# Side-chain recognition between a minibinder and erythropoietin

The target was erythropoietin: APPRLICDSRVLERYLLEAKEAENITTGCAEHCSLNENITVPDTKVNFYAWKRMEVGQQAVEVWQGLALLSEAVLRGQALLVNSSQPWEPLQLHVDKAVSGLRSLTTLLRALGAQKEAISPPDAASAAPLRTITADTFRKLFRVYSNFLRGKLKLYTGEACRTGDR

The starting minibinder was: SKEEQVYQLLNEIDNLLQDSDKDVDAQFKKVFSLAKAFLGVERKGESGEMSAEETQAAFQVLIDQLQALKAEVKEINAQ

Predicted starting complex, target first:
């Protein structure tokens, strides 16, 4: 059945390429590509020792929380562009692609069966709070997107897909 | 231990990459590829699929590769 498309490495590679293209069009435009506010995004840094010791369900919770926050952040960036008096069309295109890509990734990730644990509120006594940072440029926003995909999402899906997760 | 040294190097390289203002896309791919390889070696060592001697040798290869990658990232960040 097709619900395990996220396990095909070419699928994730496509989204990584789109995120890199988005980052590339913002190279050198930090002053012109400002968000004009600080948008909260997930911290994409990985402590590999801590990650290895997490149960797969805990990894799923962290990935789902990060994906949700990143999706919200990119939607906020999209909204800021719609309100701009002179939007730059290539930036609008790439933000629209990122919104669409994150929506598609959410659907694909749901197929791994991990979303039951990620949808349920984590036990407060056992769950670490989601670590966050800020982005004030579209370049940073796209960099956080690409770092999330190549890091935590790739680590999680690699392990979940290897075990057959259901 | 070699295993602890791999974890330390992975964390150090991830921190350097996440804090970089340079184009480090290729280096990100390398560190996460090496992280996946390391996790595979750990799994095989724990299951007995690899001997303890083979596992330690594989960890040393990863350490060498991670040390080279760390140096590469530091050089990029200094530019």
């Amino acid at each position: 059945a097709p619900p395990r498309l996220i396990c095909d490495s070419r699928v994730l590679e496509r989204y990584l390429l789109e995120a890199k293209e988005a980052e590339n069009i913002t190279t050198g435009c930090a002053e012109h590509c400002s968000l004009n506010e600080n948008i909260t995004v997930p911290d994409t840094k990985v402590n590999f020792y801590a990650w290895k010791r997490m149960e797969v369900g805990q990894q799923a919770v962290e990935v789902w929380q990060g994906l949700a926050l990143l999706s919200e952040a990119v939607l906020r960036g999209q909204a800021l562009l719609v309100n701009s008096s002179q939007p730059w069309e290539p930036l609008q295109l790439h933000v629209d692609k990122a919104v669409s890509g994150l929506r598609s990734l959410t659907t694909l990730l749901r197929a791994l069966g991990a979303q039951k644990e990620a949808i349920s509120p984590p036990d407060a006594a056992s769950a670490a709070p989601l670590r966050t940072i800020t982005a004030d440029t579209f370049r940073k926003l796209f960099r956080v997107y690409s770092n999330f995909l190549r890091g935590k999402l790739k680590l999680y899906t690699g392990e979940a897909c290897r075990t057959g997760d259901r | 231990s070699k295993e602890e040294q791999v974890y330390q190097l992975l964390n150090e390289i991830d921190n350097l990459l996440q804090d970089s203002d340079k184009d480090v896309d290729a280096q990100f791919k390398k560190v996460f590829s090496l992280a996946k390889a390391f996790l595979g070696v750990e799994r095989k060592g724990e299951s007995g699929e690899m001997s303890a001697e083979e596992t330690q040798a594989a960890f040393q290869v990863l350490i060498d590769q991670l040390q080279a990658l760390k140096a590469e990232v530091k050089e990029i960040n200094a530019q």

All structures and effects on binding described here were estimated by computational prediction, and none was measured.

## 1. L to F at position 10

Changing L to F at position 10, in the binder's first helix, gave a predicted loss. Both side chains lay against target F48, but with the ring the binder shifted, and its N11 lost a hydrogen bond to the F48 backbone. The larger group probably did not fit the original arrangement.

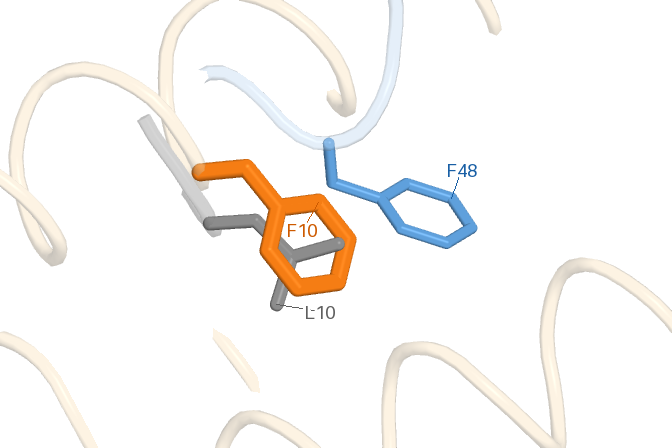
L to F at position 10 beside target F48, with the old side chain gray, the new one orange and the target blue. These views use one predicted model apiece and draw its polar contacts as dashes; the description keeps to bonds found in a majority of the models.

## 2. N to D at position 11

The mutant with N to D at position 11 was inferior by the score. Aspartate kept both the contact with target N47 and the hydrogen bond to the F48 backbone, so local contacts did not explain the result. Farther away, binder F28 and F32 lost touch with target N147 and V46, respectively.

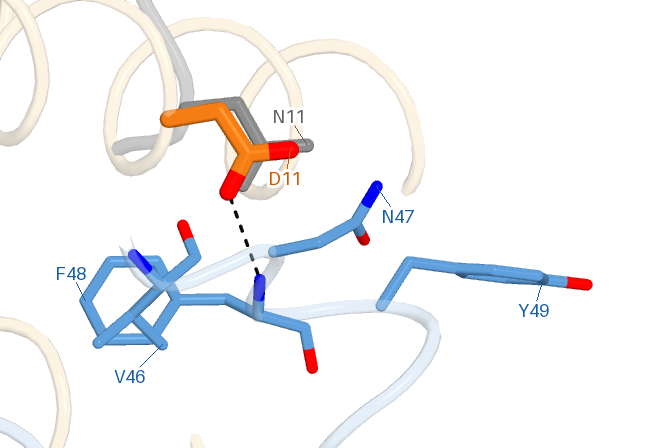
N to D at position 11, with target V46, N47, F48 and Y49.

## 3. D to Q at position 14

D to Q at position 14 left the score essentially unchanged, and the baseline stood. Glutamine preserved the hydrogen bond to the backbone of target V46 and also touched K45. In this background, a neutral polar group apparently served as well as an acid.

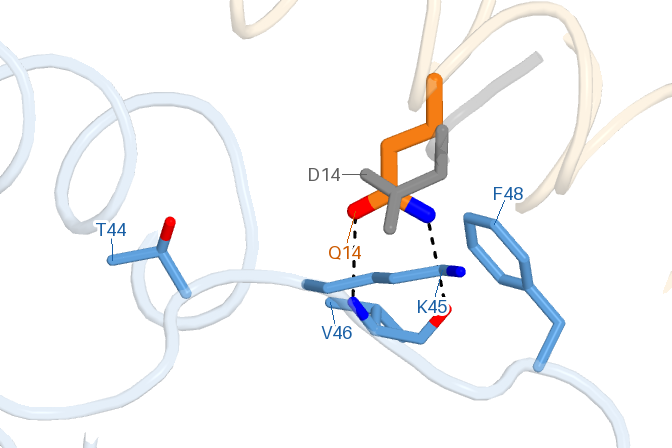
D to Q at position 14, with target T44, K45, V46 and F48.

## 4. D to R at position 19

Mutating D to R at position 19, late in the first helix, brought a predicted loss. Aspartate had formed a salt bridge with target K45, whereas the arginine could not be placed reliably. Repulsion from the lysine was a plausible cause, though no dependable structure supported it.

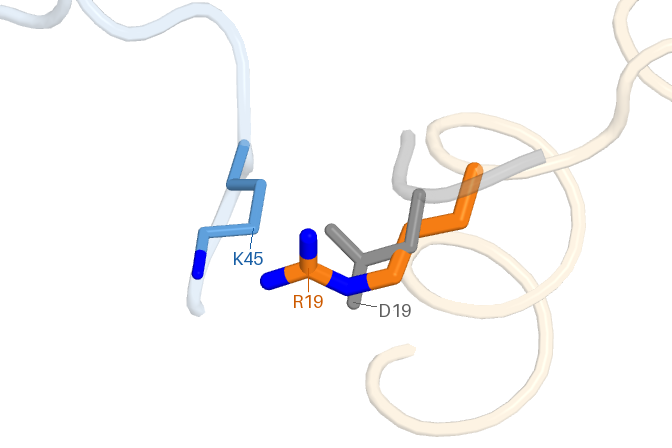
D to R at position 19, with target K45.

## 5. L to I at position 10

With L to I at position 10, the design was inferior to the baseline by the score. Isoleucine still met target F48, but binder Q18 lost its hydrogen bond to target N147, and binder F32 parted from target V46. Branching next to the backbone may have altered how the helix settled.

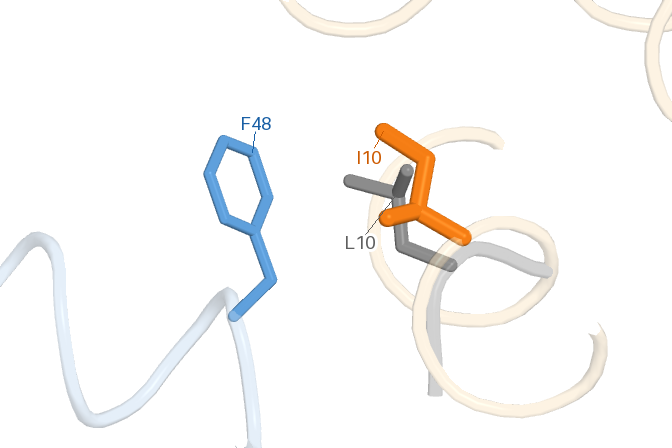
L to I at position 10, with target F48.

## 6. L to Q at position 10

L to Q at position 10 scored about level with the baseline and was not retained. Glutamine rested against target F48 as leucine had. Taken with the phenylalanine and isoleucine mutants, this suggested that shape mattered more here than hydrophobicity.

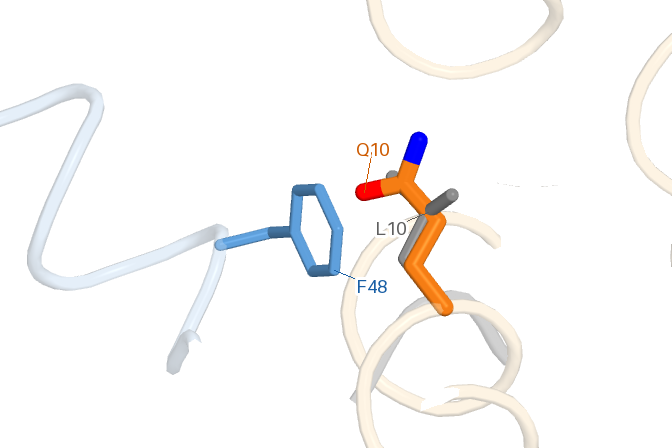
L to Q at position 10, with target F48.

## 7. F to E at position 28

In the second helix, F to E at position 28 produced a predicted gain and became the baseline. Phenylalanine had lain against target N147 and R150. Glutamate kept the R150 contact and formed salt bridges with both R143 and R150. An acid appeared to suit this basic patch better than a ring, even though binder D14 and Q18 each gave up a hydrogen bond.

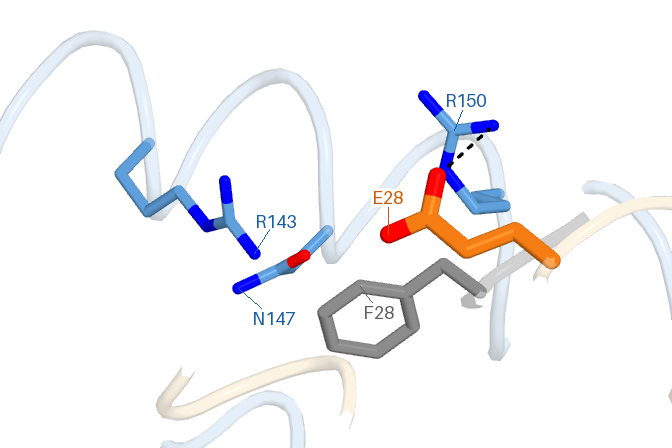
F to E at position 28, with target R143, N147 and R150.

## 8. N to D at position 11 and L to W at position 39

This mutant combined N to D at position 11 with L to W at position 39. It was superior by the score, and both mutations were carried forward.

Leucine had only grazed target K52, whereas tryptophan lay against both F48 and K52. Binder D11 kept the hydrogen bond to the target F48 backbone but no longer touched N47, and binder Y7 gained a hydrogen bond to target R53. Since D11 alone had been unfavorable, the broad indole surface was the likelier source of the gain. Tryptophan was not tested alone, however, and the baseline had changed in between.

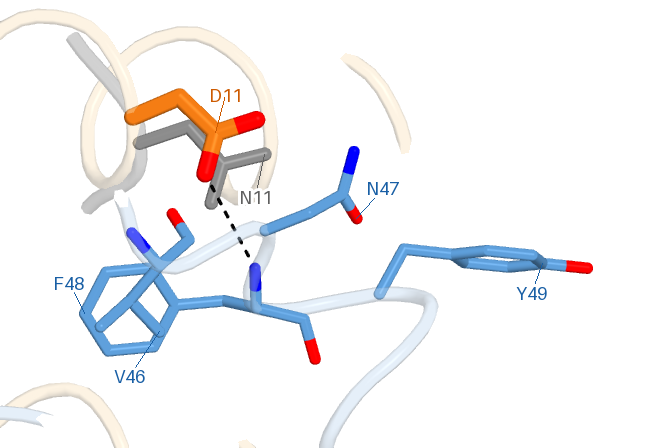
N to D at position 11, with target V46, N47, F48 and Y49.

## 9. D to L at position 14

D to L at position 14 caused a large predicted loss. In the baseline, this aspartate now touched target F48 and formed a salt bridge with R150. Leucine made nonpolar contacts with V46 and F48 but could not pair with the arginine, and binder Q18 lost a hydrogen bond to target T44. Given the earlier tolerance of glutamine, the position seemed to need a polar group, though not necessarily a charge.

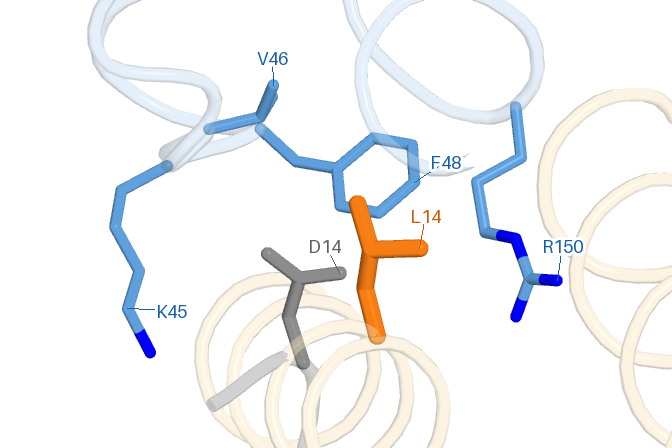
D to L at position 14, with target K45, V46, F48 and R150.

## 10. N to Q at position 15 and Q to E at position 18

Together, N to Q at position 15 and Q to E at position 18 were inferior by the score. Binder Q15 gained a hydrogen bond to target K45, which asparagine had scarcely reached. Binder E18 still bonded to the side chain of target T44 but no longer to its backbone. Glutamate lacks the amide donor of glutamine, which might account for this, but the effects of the two mutations were not separated.

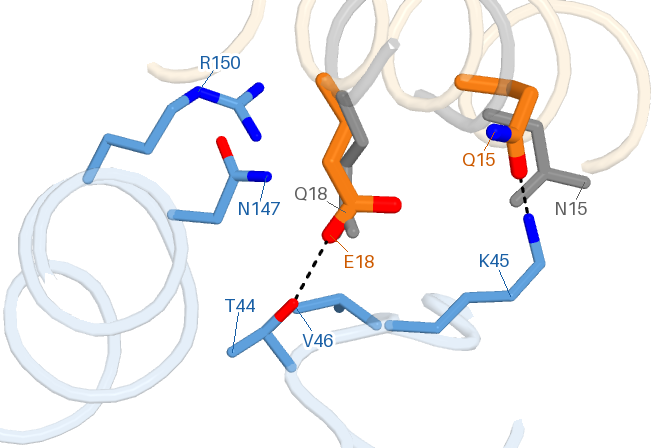
N to Q at position 15 and Q to E at position 18, with target T44, K45, V46, N147 and R150.

## 11. F to Y at position 32

The change of F to Y at position 32 led to a predicted loss. Tyrosine retained the contacts with target F48 and L155 and added R150 and G151. Its hydroxyl found no hydrogen-bond partner on the target, so the cost of shielding it from water may have outweighed the extra contact.

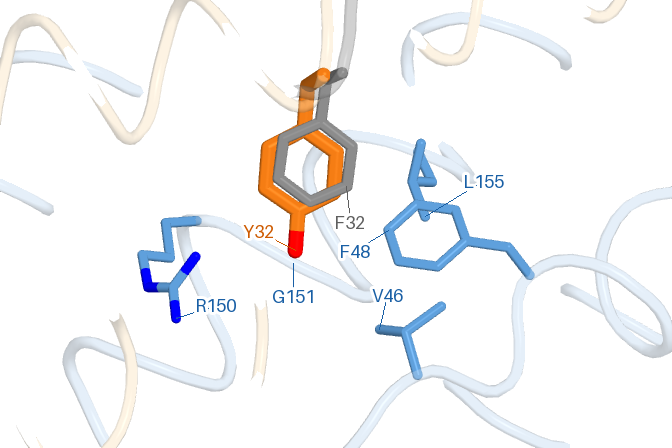
F to Y at position 32, with target V46, F48, R150, G151 and L155.

## 12. D to S at position 11

D to S at position 11 was far inferior by the score. Serine preserved the hydrogen bond to the target F48 backbone and also touched N47, so its own contacts offered no explanation. The cause may have been indirect, as binder D14 lost its salt bridge with target R150 and binder Y7 its hydrogen bond to target R53.

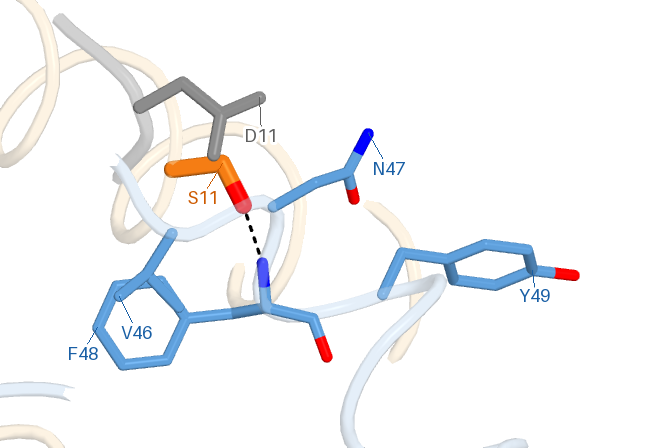
D to S at position 11, with target V46, N47, F48 and Y49.

## 13. D to Y at position 11

For D to Y at position 11, the result was a predicted loss. Tyrosine gave up the bond to the target F48 backbone and made no consistent contact in return. Yet serine had kept that bond and fared worse, so the bond alone could not account for the preferences at this position.

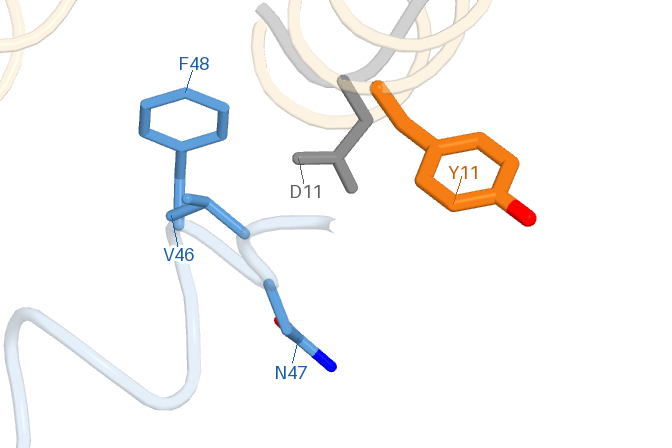
D to Y at position 11, with target V46, N47 and F48.

## 14. E to D at position 28

The mutant with E to D at position 28 was superior by the score and replaced the baseline. Glutamate had by this stage been pairing with target K20 and R150. Aspartate kept R150 and exchanged K20 for K154, which binder F32 now also touched. The shorter acid probably fitted better against R150 and K154, one turn apart on the same target helix.

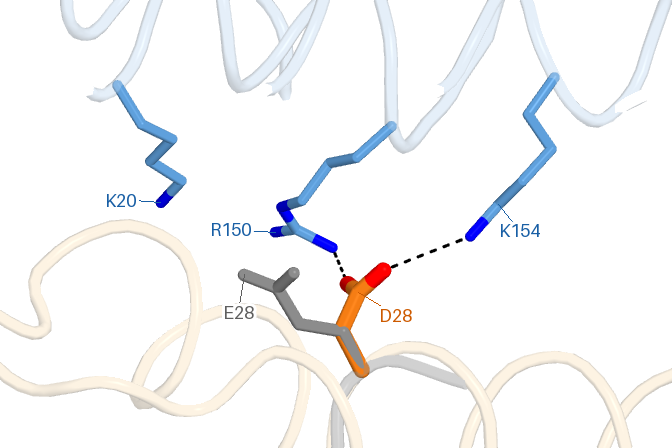
E to D at position 28, with target K20, R150 and K154.

## 15. E to W at position 42

Farther along the second helix, E to W at position 42 gave a large predicted loss. Glutamate had formed salt bridges with target K52 and R53, whereas tryptophan merely leaned on K52. Binder R43 also came close to that lysine, pairing like charges. Nonpolar contact apparently could not replace charge complementarity here.

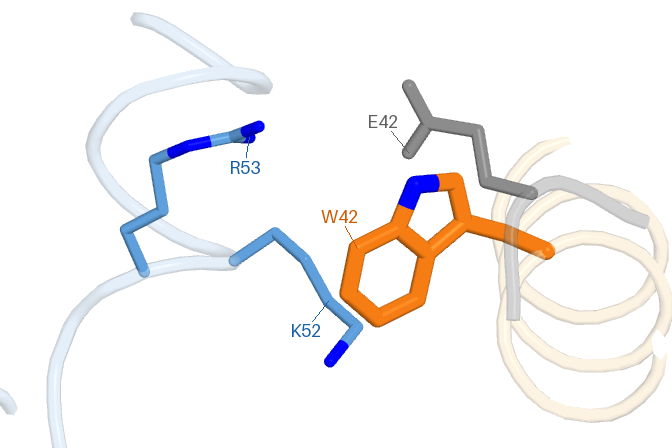
E to W at position 42, with target K52 and R53.

## 16. N to D at position 15

N to D at position 15 made no appreciable difference to the score and was not kept. The hydrogen bond to target K45 became a salt bridge. An ion pair must compete with water, which may explain why it added little.

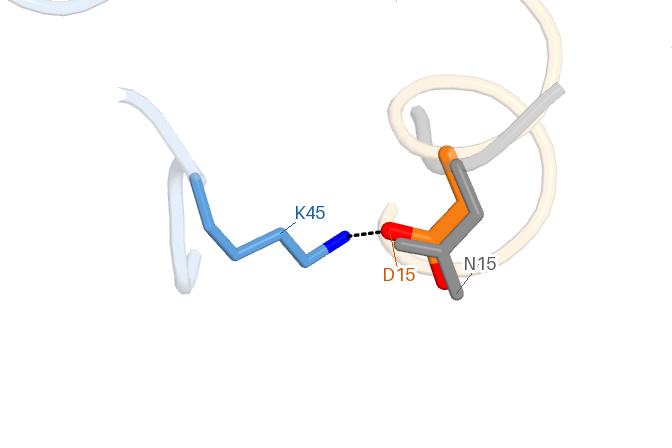
N to D at position 15, with target K45.

## 17. V to F at position 31

Changing V to F at position 31 yielded a predicted gain, and the mutant became the baseline. Valine had made no consistent contact with the target, but phenylalanine reached F48 from the second helix. Neighboring binder F32 also gained contact with target R150. The added ring probably enclosed F48 more fully.

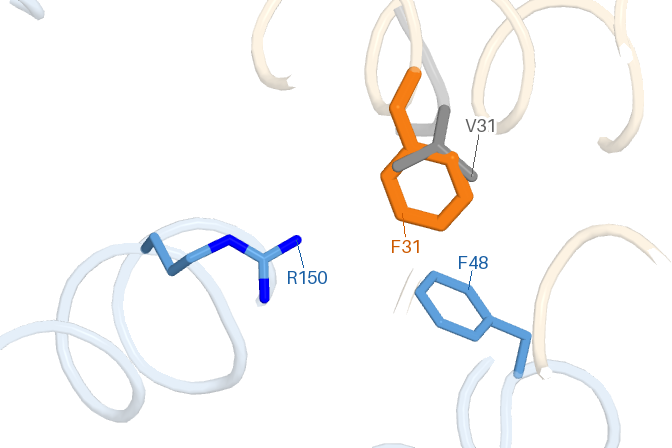
V to F at position 31, with target F48 and R150.

## 18. E to D at position 42

E to D at position 42 was comparable to the baseline by the score, and glutamate was retained. Aspartate kept the salt bridge with target K52 but lost the one with R53, while binder D11 and D14 gained bridges to target K45. Either pairing with K52 was sufficient, or the new contacts compensated.

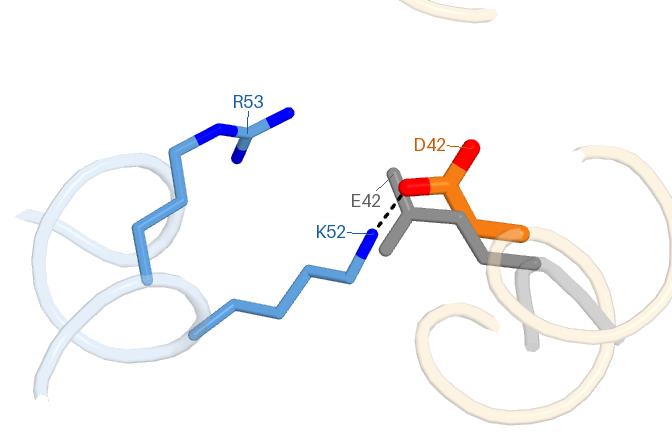
E to D at position 42, with target K52 and R53.

## The resulting design and the target's preferences

The best design was mutant 17, which was far superior to the start by the score and had a confidently predicted interface. It carried N to D at position 11, F to D at position 28, V to F at position 31 and L to W at position 39.

Its sequence was: SKEEQVYQLLDEIDNLLQDSDKDVDAQDKKFFSLAKAFWGVERKGESGEMSAEETQAAFQVLIDQLQALKAEVKEINAQ

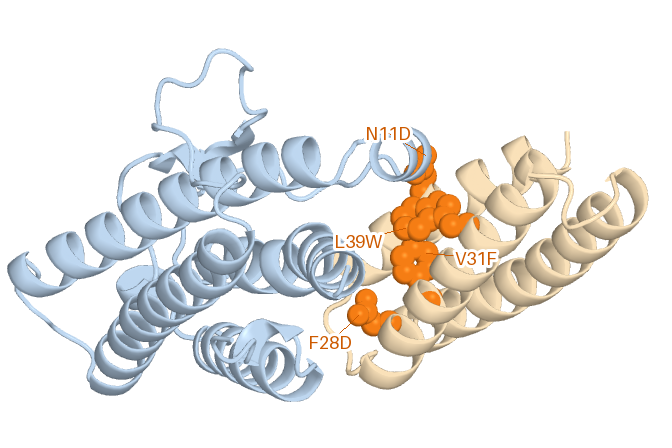
The whole final complex, with the target pale blue, the binder pale orange and the side chains that differ from the start as orange spheres.

The predictions favored a largely aromatic enclosure for target F48, built from binder Y7, L10, F31, F32 and W39. Around it, they favored acids facing the target's basic residues: binder D14 against R150, a short acid at position 28 against R150 and K154, and either acid at position 42 against K52. The amide of binder Q18 supplied hydrogen bonds to target T44. Once W39 was present, aspartate was preferred to serine or tyrosine at position 11, although it had no steady target contact in the final model.

The predictions weighed most heavily against hydrophobic replacements for the acids at binder positions 14 and 42, and against serine at 11. They also disfavored phenylalanine or isoleucine at 10, a hydroxyl on the ring at 32 and, with less structural support, arginine at 19.